Nanobody design against ribosomal protein L6

The target is 50S ribosomal protein L6 from Neorickettsia, with this sequence: MSRVGESSIDISGLDCSFERSTGVVRFSSGEVSVSHSLPGGIFCEVSAGRIQLSAEDDSMSMLLGLHRSLLNNIACGLRKKFQRRLVLNGVGYKAEVRGRYLILYLGYTHNIKYFIFDAVSITAVKPTELLVESSDKHVLGLVVSDLCSLRRYDPYKGKGIFPSDVVMPRKEAKKK

The starting nanobody, numbered sequentially and not by an antibody scheme, is: EVQLVESGGGLVQAGGSLRLSCVASGITLSNRVLAWYRQPPGNERDWVATISSYSEIYADSVKGRFTVSRDNAKNTLYLQMNSLEPEDTATYYCWDRRRQIWGQGTLVTVSS

Structure prediction before any mutation:
């Protein structure tokens, strides 16, 4: 037993349309538009600042839930971008934004240039703290993973690039 | 060797359509975050569209006119450009997030 579109999705402040012939849902918010394709048998009703999904039959309930979650993330991200804060901890570790690149000084012989493509925004709140934002939750996760991998957290020294909202464990070096 | 090669550019009249292709070798394009950018003559490279696993995001200047897509079987990224305007004249580049690499570009000229 499942409810059709279990709950509607709040799209207040967004322009939204559904094209039945293609199955495409389009959201617009000022500077950008975002589209998402629904699989056959999943339908979208747009009304009064809300959207609701429905399925052709009950066998599609998992797929309905998946696409409702994806559309809700898009709507949420367009109203308020997803964000994550990263800390650079280590002697001489720092970063700055220079044009379209994030320049990272991580103790290597050469600094690292990371291209800041337009689906993501990176701000150096201070040289040791980055704010990463995106309207696409998946893109945010990938970029955060990219940055953390440039200098993985070392629990013995407490050094690396890691999210500020996670308590990173410390370990003592093993001795005799 | 990893390469991205754009094609499909050319001269087209205003109001016309073109489909650009970006063929990848040495990498598989499925499930990647990919983008199209363009560089108008004498100007900086501008963002056009981004495709992820779940959505396509477009710059306001191309909304409703351009569609980004990919064909996993052909390992190819596409940009369908409709209702072309002279302001769309540029060299178009594809870009792969994971490898941080650009293609060589394909020139699109839209005449009035």
């Amino acid at each position: 037993m499942s409810r059709v579109g279990e709950s509607s999705i709040d799209i207040s402040g967004l322009d939204c349309s559904f094209e039945r012939s293609t199955g495409v849902v389009r959201f617009s918010s000022g500077e950008v538009s975002v589209s998402h394709s629904l699989p056959g048998g999943i339908f979208c009703e747009v009304s009064a600042g809300r959207i609701q999904l429905s399925a052709e039959d009950d066998s599609m309930s998992m797929l309905l839930g998946l696409h409702r979650s994806l559309l809700n993330n898009i709507a949420c991200g367009l109203r308020k971008k997803f964000q994550r804060r990263l800390v650079l901890n280590g002697v001489g570790y720092k970063a700055e934004v220079r044009g379209r690149y994030l320049i990272l000084y991580l103790g290597y012989t050469h600094n690292i240039k990371y291209f800041i493509f337009d689906a993501v925004s990176i701000t150096a709140v201070k040289p040791t703290e980055l704010l990463v934002e995106s309207s696409d939750k998946h893109v945010l996760g990938l970029v955060v993973s990219d940055l953390c991998s440039l200098r993985r957290y070392d629990p013995y020294k407490g050094k690396g690039i890691f999210p500020s909202d996670v308590v990173m464990p410390r370990k003592e070096a093993k001795k005799k | 060797e990893v390469q991205l090669v754009e094609s499909g550019g050319g001269l087209v009249q205003a109001g016309g359509s073109l489909r650009l292709s970006c063929v990848a070798s040495g990498i598989t394009l499925s499930n990647r975050v990919l983008a199209w950018y363009r560089q108008p003559p004498g100007n900086e490279r501008d963002w056009v569209a981004t495709i992820s696993s779940y959505s396509e995001i477009y710059a306001d200047s191309v909304k409703g006119r351009f569609t980004v897509s990919r064909d996993n079987a052909k390992n190819t990224l596409y940009l369908q450009m409709n209702s072309l305007e002279p302001e769309d004249t540029a060299t178009y580049y594809c870009w792969d997030r994971r490898r941080q690499i650009w293609g060589q570009g394909t020139l699109v000229t839209v005449s009035s």

None of these binders has been made or tested, and all structures and binding effects are computed predictions.

The first design changes the binder's valine 33 to alanine and serine 55 to glycine. Val33, in CDR1, rests against the target's Phe117 and Val139, while Ser55, in CDR2, hydrogen-bonds to the target's Asp136. When both mutations are applied, binding is predicted to weaken sharply. No reliable bound pose emerges. Each mutation trims away interacting atoms, so either could be responsible.

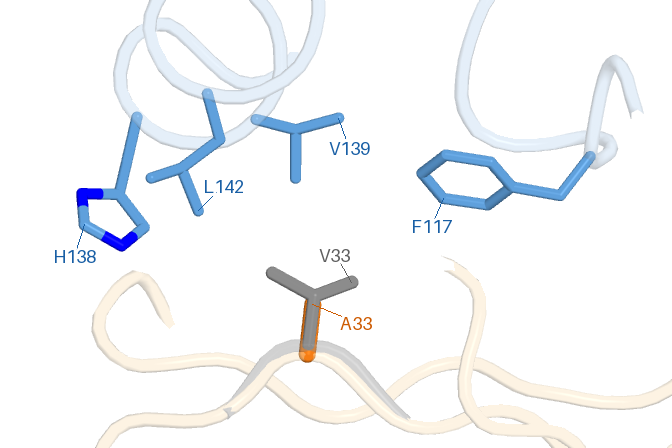
Valine 33 to alanine, overlaid on the earlier pose near Phe117 and Val139, with the old side chain gray, the new one orange and target residues blue. Dashes in these pictures mark polar contacts in a single prediction; the text follows the consensus of the predictions, so the two can differ.

The next design changes serine 52 to tryptophan and alanine 59 to tryptophan, both in CDR2. Ser52 hydrogen-bonds to the target's Asp136, and Ala59 only grazes the target's Glu31. Built from the starting sequence, this variant is predicted to be by far the weaker binder. Its placement on the target is uncertain. Large indole rings may not fit where such small side chains sat.

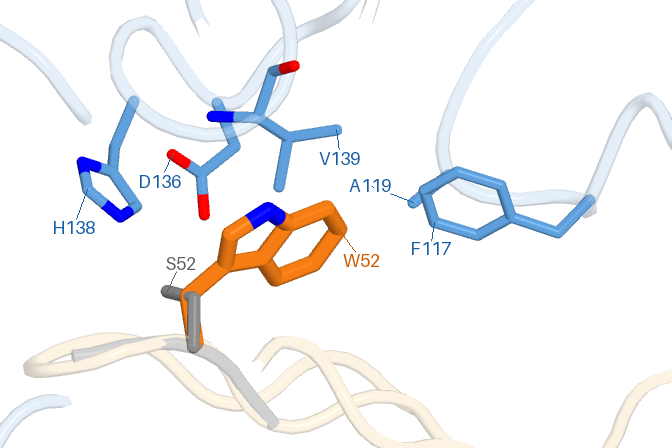
Serine 52 to tryptophan, overlaid on the earlier pose near the target's Asp136, His138 and Val139.

Another CDR2 design combines threonine 50 to serine with serine 55 to glycine. Thr50 lies against the target's Ala119, and Ser55 bonds to its Asp136. Taken together, the mutations appear to disfavor binding strongly in the prediction. There is no dependable pose. Gly55 is shared with the first design, which casts suspicion on its missing hydroxyl and added flexibility, though neither design isolates it.

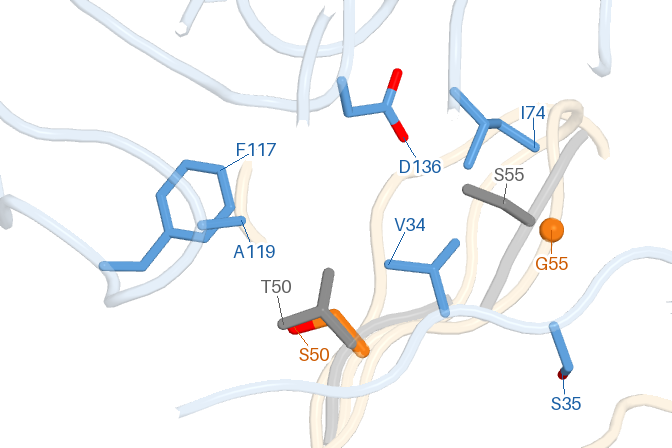
Serine 55 to glycine and threonine 50 to serine, overlaid on the earlier pose near the target's Ala119 and Asp136.

Serine 55 to lysine is then paired with isoleucine 57 to threonine. Ser55 is the partner of the target's Asp136, and Ile57 covers Val32 and Val34 on a target strand. What the pair is expected to do to binding is weaken it greatly. The complex cannot be modelled with confidence. A polar threonine may cover the valines poorly, but the lysine's part is unknown.

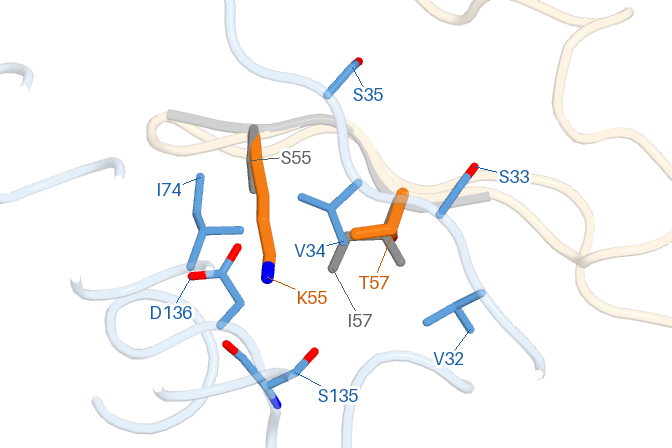
Isoleucine 57 to threonine and serine 55 to lysine, overlaid on the earlier pose near the target's Val32, Val34 and Asp136.

The following design changes serine 55 to leucine and arginine 97 to isoleucine. Ser55 bonds to the target's Asp136. Arg97, in CDR3, lies along the target's Phe117 and Leu142 and forms a salt bridge with its Asp146. The modelled complex binds less tightly than that of the starting design, which remains the best design so far.

Leu55 touches the target's Ile74 and Asp136 without a hydrogen bond, and Ile97 keeps only Phe117. Elsewhere, the binder's Arg98 takes over the bridge to Asp146, and its Val33 and Tyr37 gain packing on the target's Leu142 and Asp118, respectively. Binder Ile57 loses the target's Val32. The gains apparently fail to repay the lost interactions.

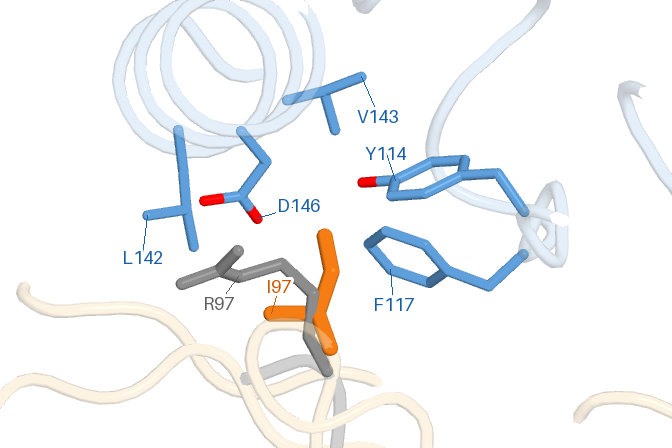
Arginine 97 to isoleucine, with the target's Phe117, Leu142 and Asp146.

Arginine 97 to glutamine is tried alone, at the residue that spans the target's Phe117, Leu142 and Asp146. What it does, basically, is cut predicted binding severely. No convincing pose is found. Glutamine is shorter and neutral, so the likely cost is arginine's ability to lie across hydrophobic surface while pairing its charged tip with the aspartate.

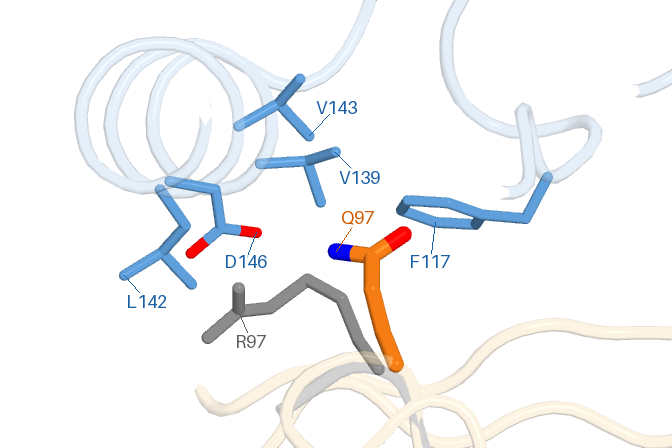
Arginine 97 to glutamine, overlaid on the earlier pose near the target's Phe117, Leu142 and Asp146.

The next design changes only serine 55 to asparagine, again replacing the hydroxyl that bonds to the target's Asp136. When this mutation is applied, binding should strengthen, according to the prediction. Asn55 packs against the target's Val34 and Ile74 and hydrogen-bonds to its His36. The larger side chain probably fills space that serine leaves empty while still offering a polar group. This becomes the best design so far, and Asn55 is carried forward.

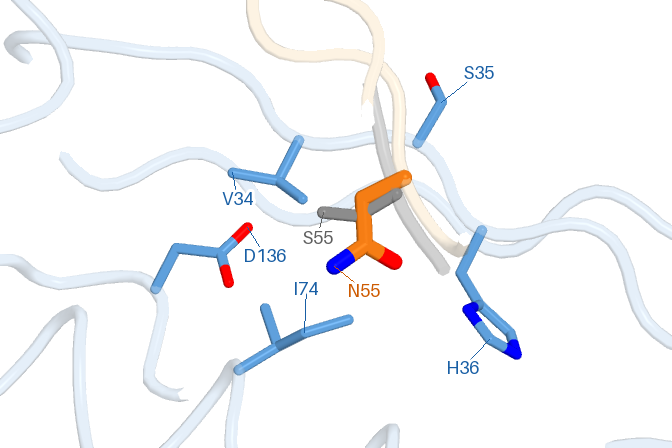
Serine 55 to asparagine, with the target's Val34, His36, Ile74 and Asp136.

In CDR3, arginine 97 to isoleucine is combined with glutamine 100 to tyrosine. Arg97 contacts the target's Phe117, Leu142 and Asp146, while Gln100 rests on the target's Tyr114 and hydrogen-bonds to the backbone of its Phe115. Built from the best design so far, the variant is predicted to be much the weaker binder.

Ile97 packs against the target's Phe117, Leu142 and Val143. Tyr100 keeps Tyr114 and hydrogen-bonds to Asp146, and the binder's Val33 gains the target's His138, Val139 and Leu142. However, the salt bridge and the bond to the Phe115 backbone are gone, suggesting that extra packing does not replace these polar anchors.

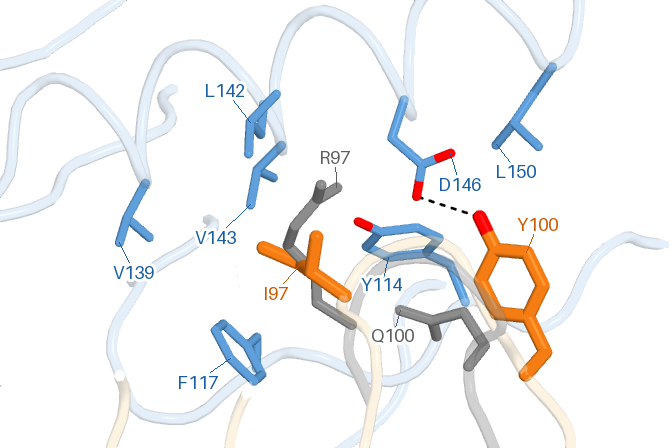
Arginine 97 to isoleucine and glutamine 100 to tyrosine, with the target's Tyr114, Phe117, Leu142, Val143 and Asp146.

Back in CDR2, a design changes asparagine 55 to glutamine and glutamate 56 to arginine. Asn55 contacts the target's Val34, His36 and Ile74, and Glu56 pairs backbone to backbone with the target's Ser35. Taken as a pair, these mutations appear to disfavor modelled binding heavily. The pose is unresolved. The longer amide may miss His36, or the charge reversal may disturb the neighboring backbone pairing.

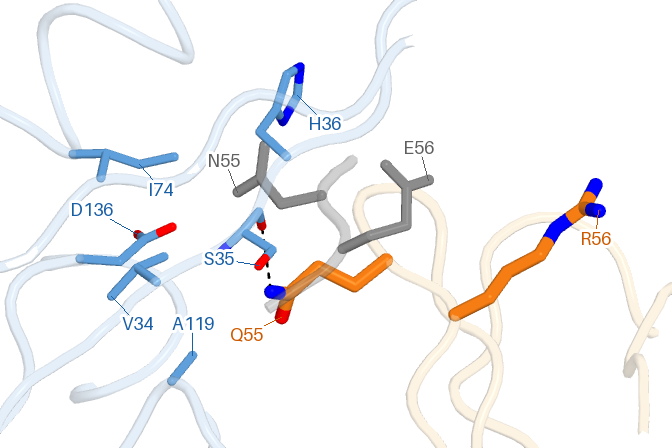
Asparagine 55 to glutamine and glutamate 56 to arginine, with the target's Val34, Ser35, His36 and Ile74.

Asparagine 55 to arginine comes next, together with tyrosine 58 to phenylalanine. Asn55 sits among the target's Val34, His36 and Ile74, and Tyr58 makes a backbone pairing with the target's Ser33. What these mutations do to predicted binding is leave it about as is.

Arg55 retains the packing on Val34 and Ile74 and trades the His36 bond for a salt bridge with the target's Asp136, plausibly an even exchange. Phe58 keeps the backbone pairing, which needs no side-chain hydroxyl. Neither mutation is carried forward.

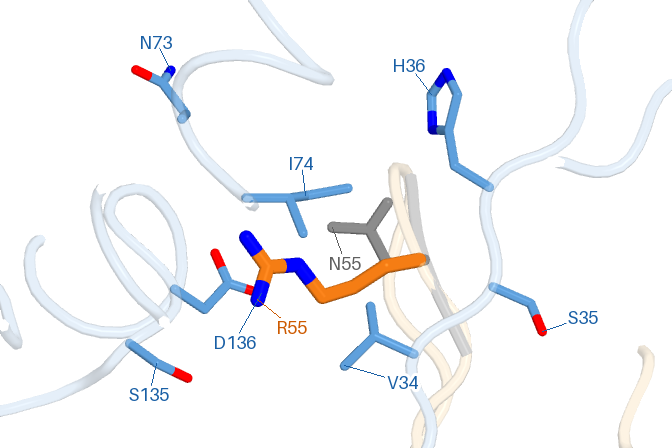
Asparagine 55 to arginine, with the target's Val34, His36, Ile74 and Asp136.

Arginine 97 to glutamine is now applied with Asn55 in place. Arg97 still lies on the target's Phe117 and Leu142 and bridges to its Asp146. The resulting complex is computed to bind far less tightly than that of the best design so far. Again no pose is trustworthy, so the gain in CDR2 does not seem to make this arginine dispensable.

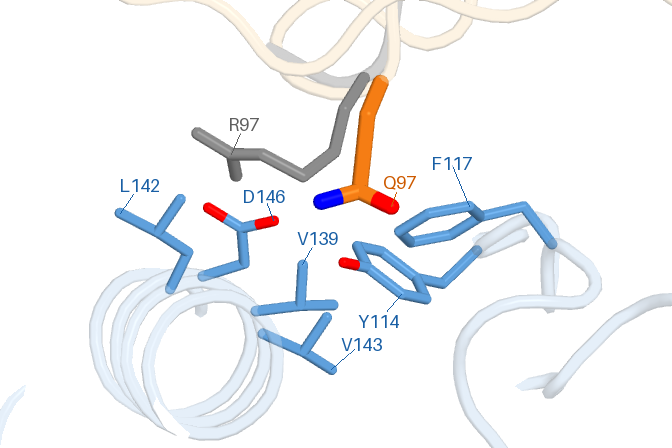
Arginine 97 to glutamine, overlaid on the earlier pose near the target's Tyr114, Phe117, Leu142 and Asp146.

Another design changes asparagine 55 to aspartate and tyrosine 58 to arginine. Asn55 bonds to the target's His36 beside Val34 and Ile74, and Tyr58 pairs with the backbone of the target's Ser33. What the combination does, basically, is reduce predicted binding drastically. No clear binding mode is obtained. Asp55 would put a negative charge near the target's Asp136, making repulsion plausible, although losing the ring at binder position 58 could also matter.

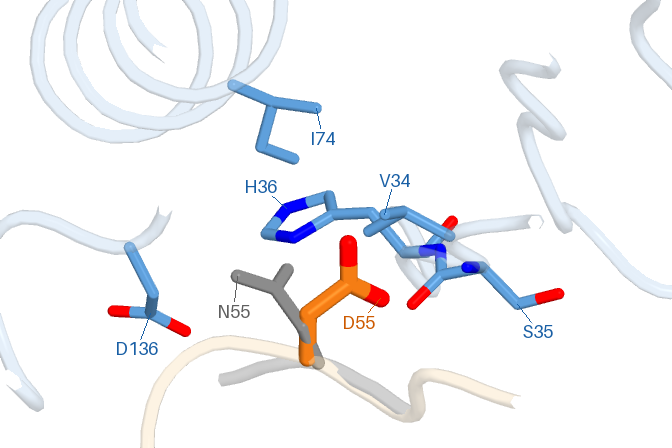
Asparagine 55 to aspartate, overlaid on the earlier pose near the target's Val34, His36, Ile74 and Asp136.

In CDR1, valine 33 to isoleucine adds one carbon to a side chain that now touches the target's Phe117. When this mutation is applied, predicted binding should fall steeply. The binder has no well-defined pose. Such a large effect from so small a change suggests a tight space, though there are no modelled contacts to confirm a clash.

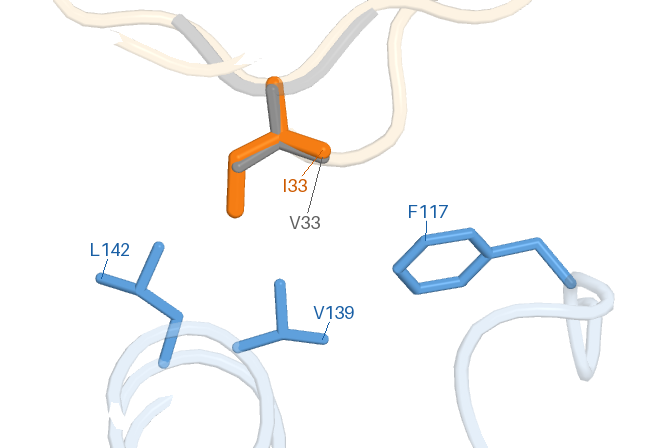
Valine 33 to isoleucine, overlaid on the earlier pose near the target's Phe117, Val139 and Leu142.

A CDR3 design changes tryptophan 95 to methionine and glutamine 100 to tryptophan. Trp95 lies against the target's Phe115 and Phe117, and Gln100 contacts the target's Tyr114 and the Phe115 backbone. Made from the best design so far, this variant is expected to be a far weaker binder. It yields no credible pose. Methionine gives up a broad aromatic face, and tryptophan at 100 gives up the amide, so either could explain the drop.

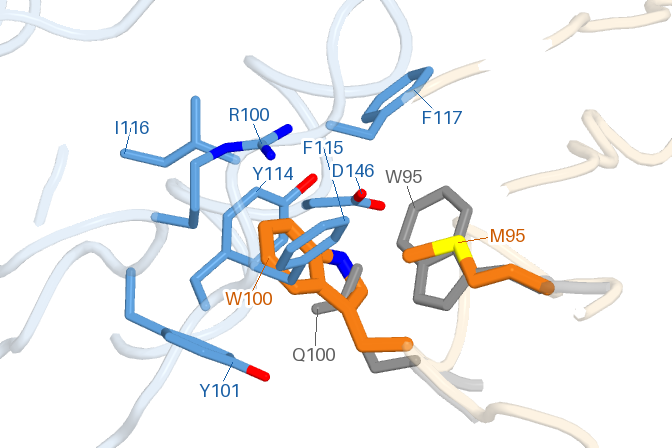
Glutamine 100 to tryptophan and tryptophan 95 to methionine, overlaid on the earlier pose near the target's Tyr114, Phe115 and Phe117.

Tyrosine 54 to leucine alters a CDR2 residue whose side chain meets the target's Leu70 and His138 and whose backbone bonds to the target's His36. Taken on its own, the mutation appears to disfavor binding strongly in the model. The predicted placement is unreliable. Leucine could still make the backbone bond, so the likelier loss is the reach and flat ring needed to touch both helical residues.

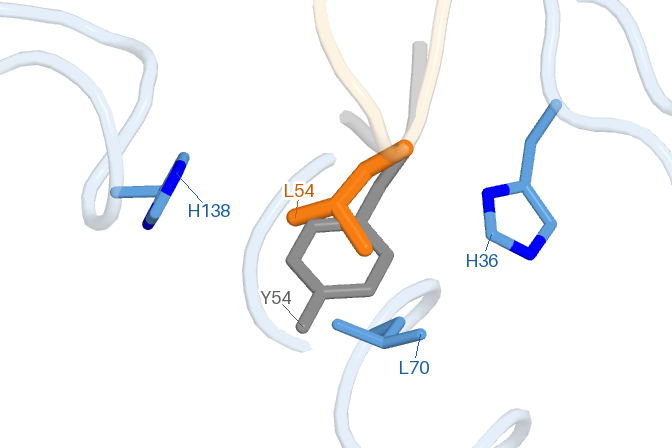
Tyrosine 54 to leucine, overlaid on the earlier pose near the target's His36, Leu70 and His138.

Arginine 98 to lysine changes a CDR3 residue that has no persistent contact with the target. What it is predicted to do to binding is leave it essentially unchanged. Lys98 makes no lasting contact either, as might be expected when one positive side chain replaces another away from the target. The mutation is not kept.

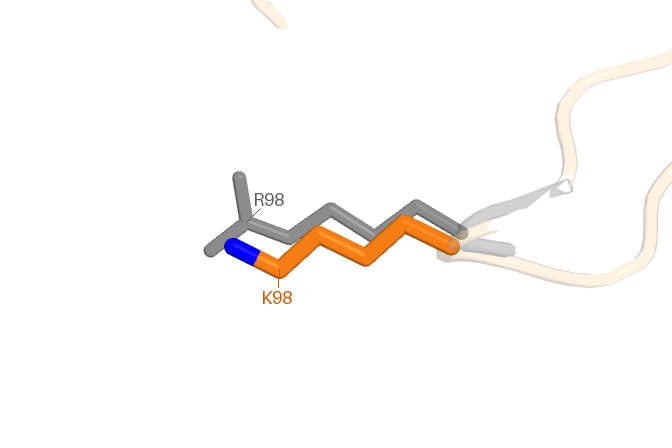
Arginine 98 to lysine, with no target residue close enough to be drawn.

The next design changes serine 52 to threonine and glutamate 56 to glutamine. At this stage Ser52 only brushes the target's Asp136, and Glu56 pairs with the backbone of the target's Ser35. This variant's complex is predicted to bind more tightly than that of the best design so far.

Thr52 lightly touches the target's Asp136 and Val139, and Gln56 preserves the backbone pairing. These small changes do not clearly explain the gain. An added methyl group or the removal of a negative charge might help, but neither is tried alone. Both mutations are kept.

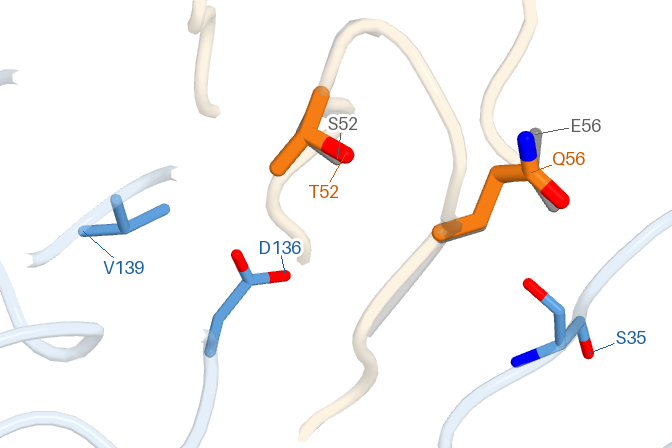
Glutamate 56 to glutamine and serine 52 to threonine, with the target's Ser35, Asp136 and Val139.

This last design is the best overall. It carries Thr52, Asn55 and Gln56, has a confidently modelled interface, and is predicted to bind far better than the starting nanobody.

Its sequence is: EVQLVESGGGLVQAGGSLRLSCVASGITLSNRVLAWYRQPPGNERDWVATITSYNQIYADSVKGRFTVSRDNAKNTLYLQMNSLEPEDTATYYCWDRRRQIWGQGTLVTVSS

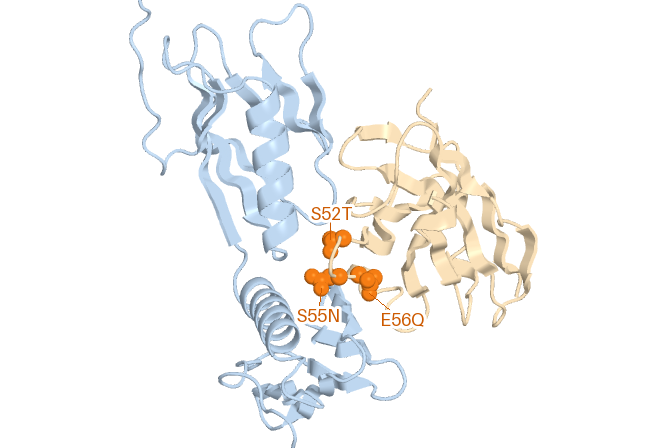
The whole final complex, with the target pale blue, the binder pale orange and the side chains that differ from the start as orange spheres.

Against this target, the predictions favor a binder whose CDR2 runs alongside the exposed strand, with binder residues 56, 58 and 60 pairing with the backbone of the target's Ser35, Ser33 and Glu31. Nearby they favor an aromatic Tyr54 against the target's Leu70 and His138, and keeping the hydrophobic Ile57 on the target's Val34. Binder position 55 suits a side chain that both packs and makes polar bonds. In the final model Asn55 touches the target's Val34 and Ile74 and bonds to its His36 and Asp136, and arginine does about as well as asparagine when paired with Phe58.

The other main patch centers on the target's Phe115 and Phe117. Here the predictions favor keeping the binder's compact Val33, aromatic Trp95, Gln100 with its bond to the target backbone, and especially the long, positive Arg97 reaching the target's Asp146. The framework residues Tyr37, Trp47 and Trp102 also line the interface, though none is varied.

The clearest changes to avoid, each predicted to be costly alone, are glutamine at binder position 97, isoleucine at 33 and leucine at 54. Glycine or aspartate at 55, tryptophan at 52 and aromatic residues at 100 are suspect too, but appear only alongside other mutations.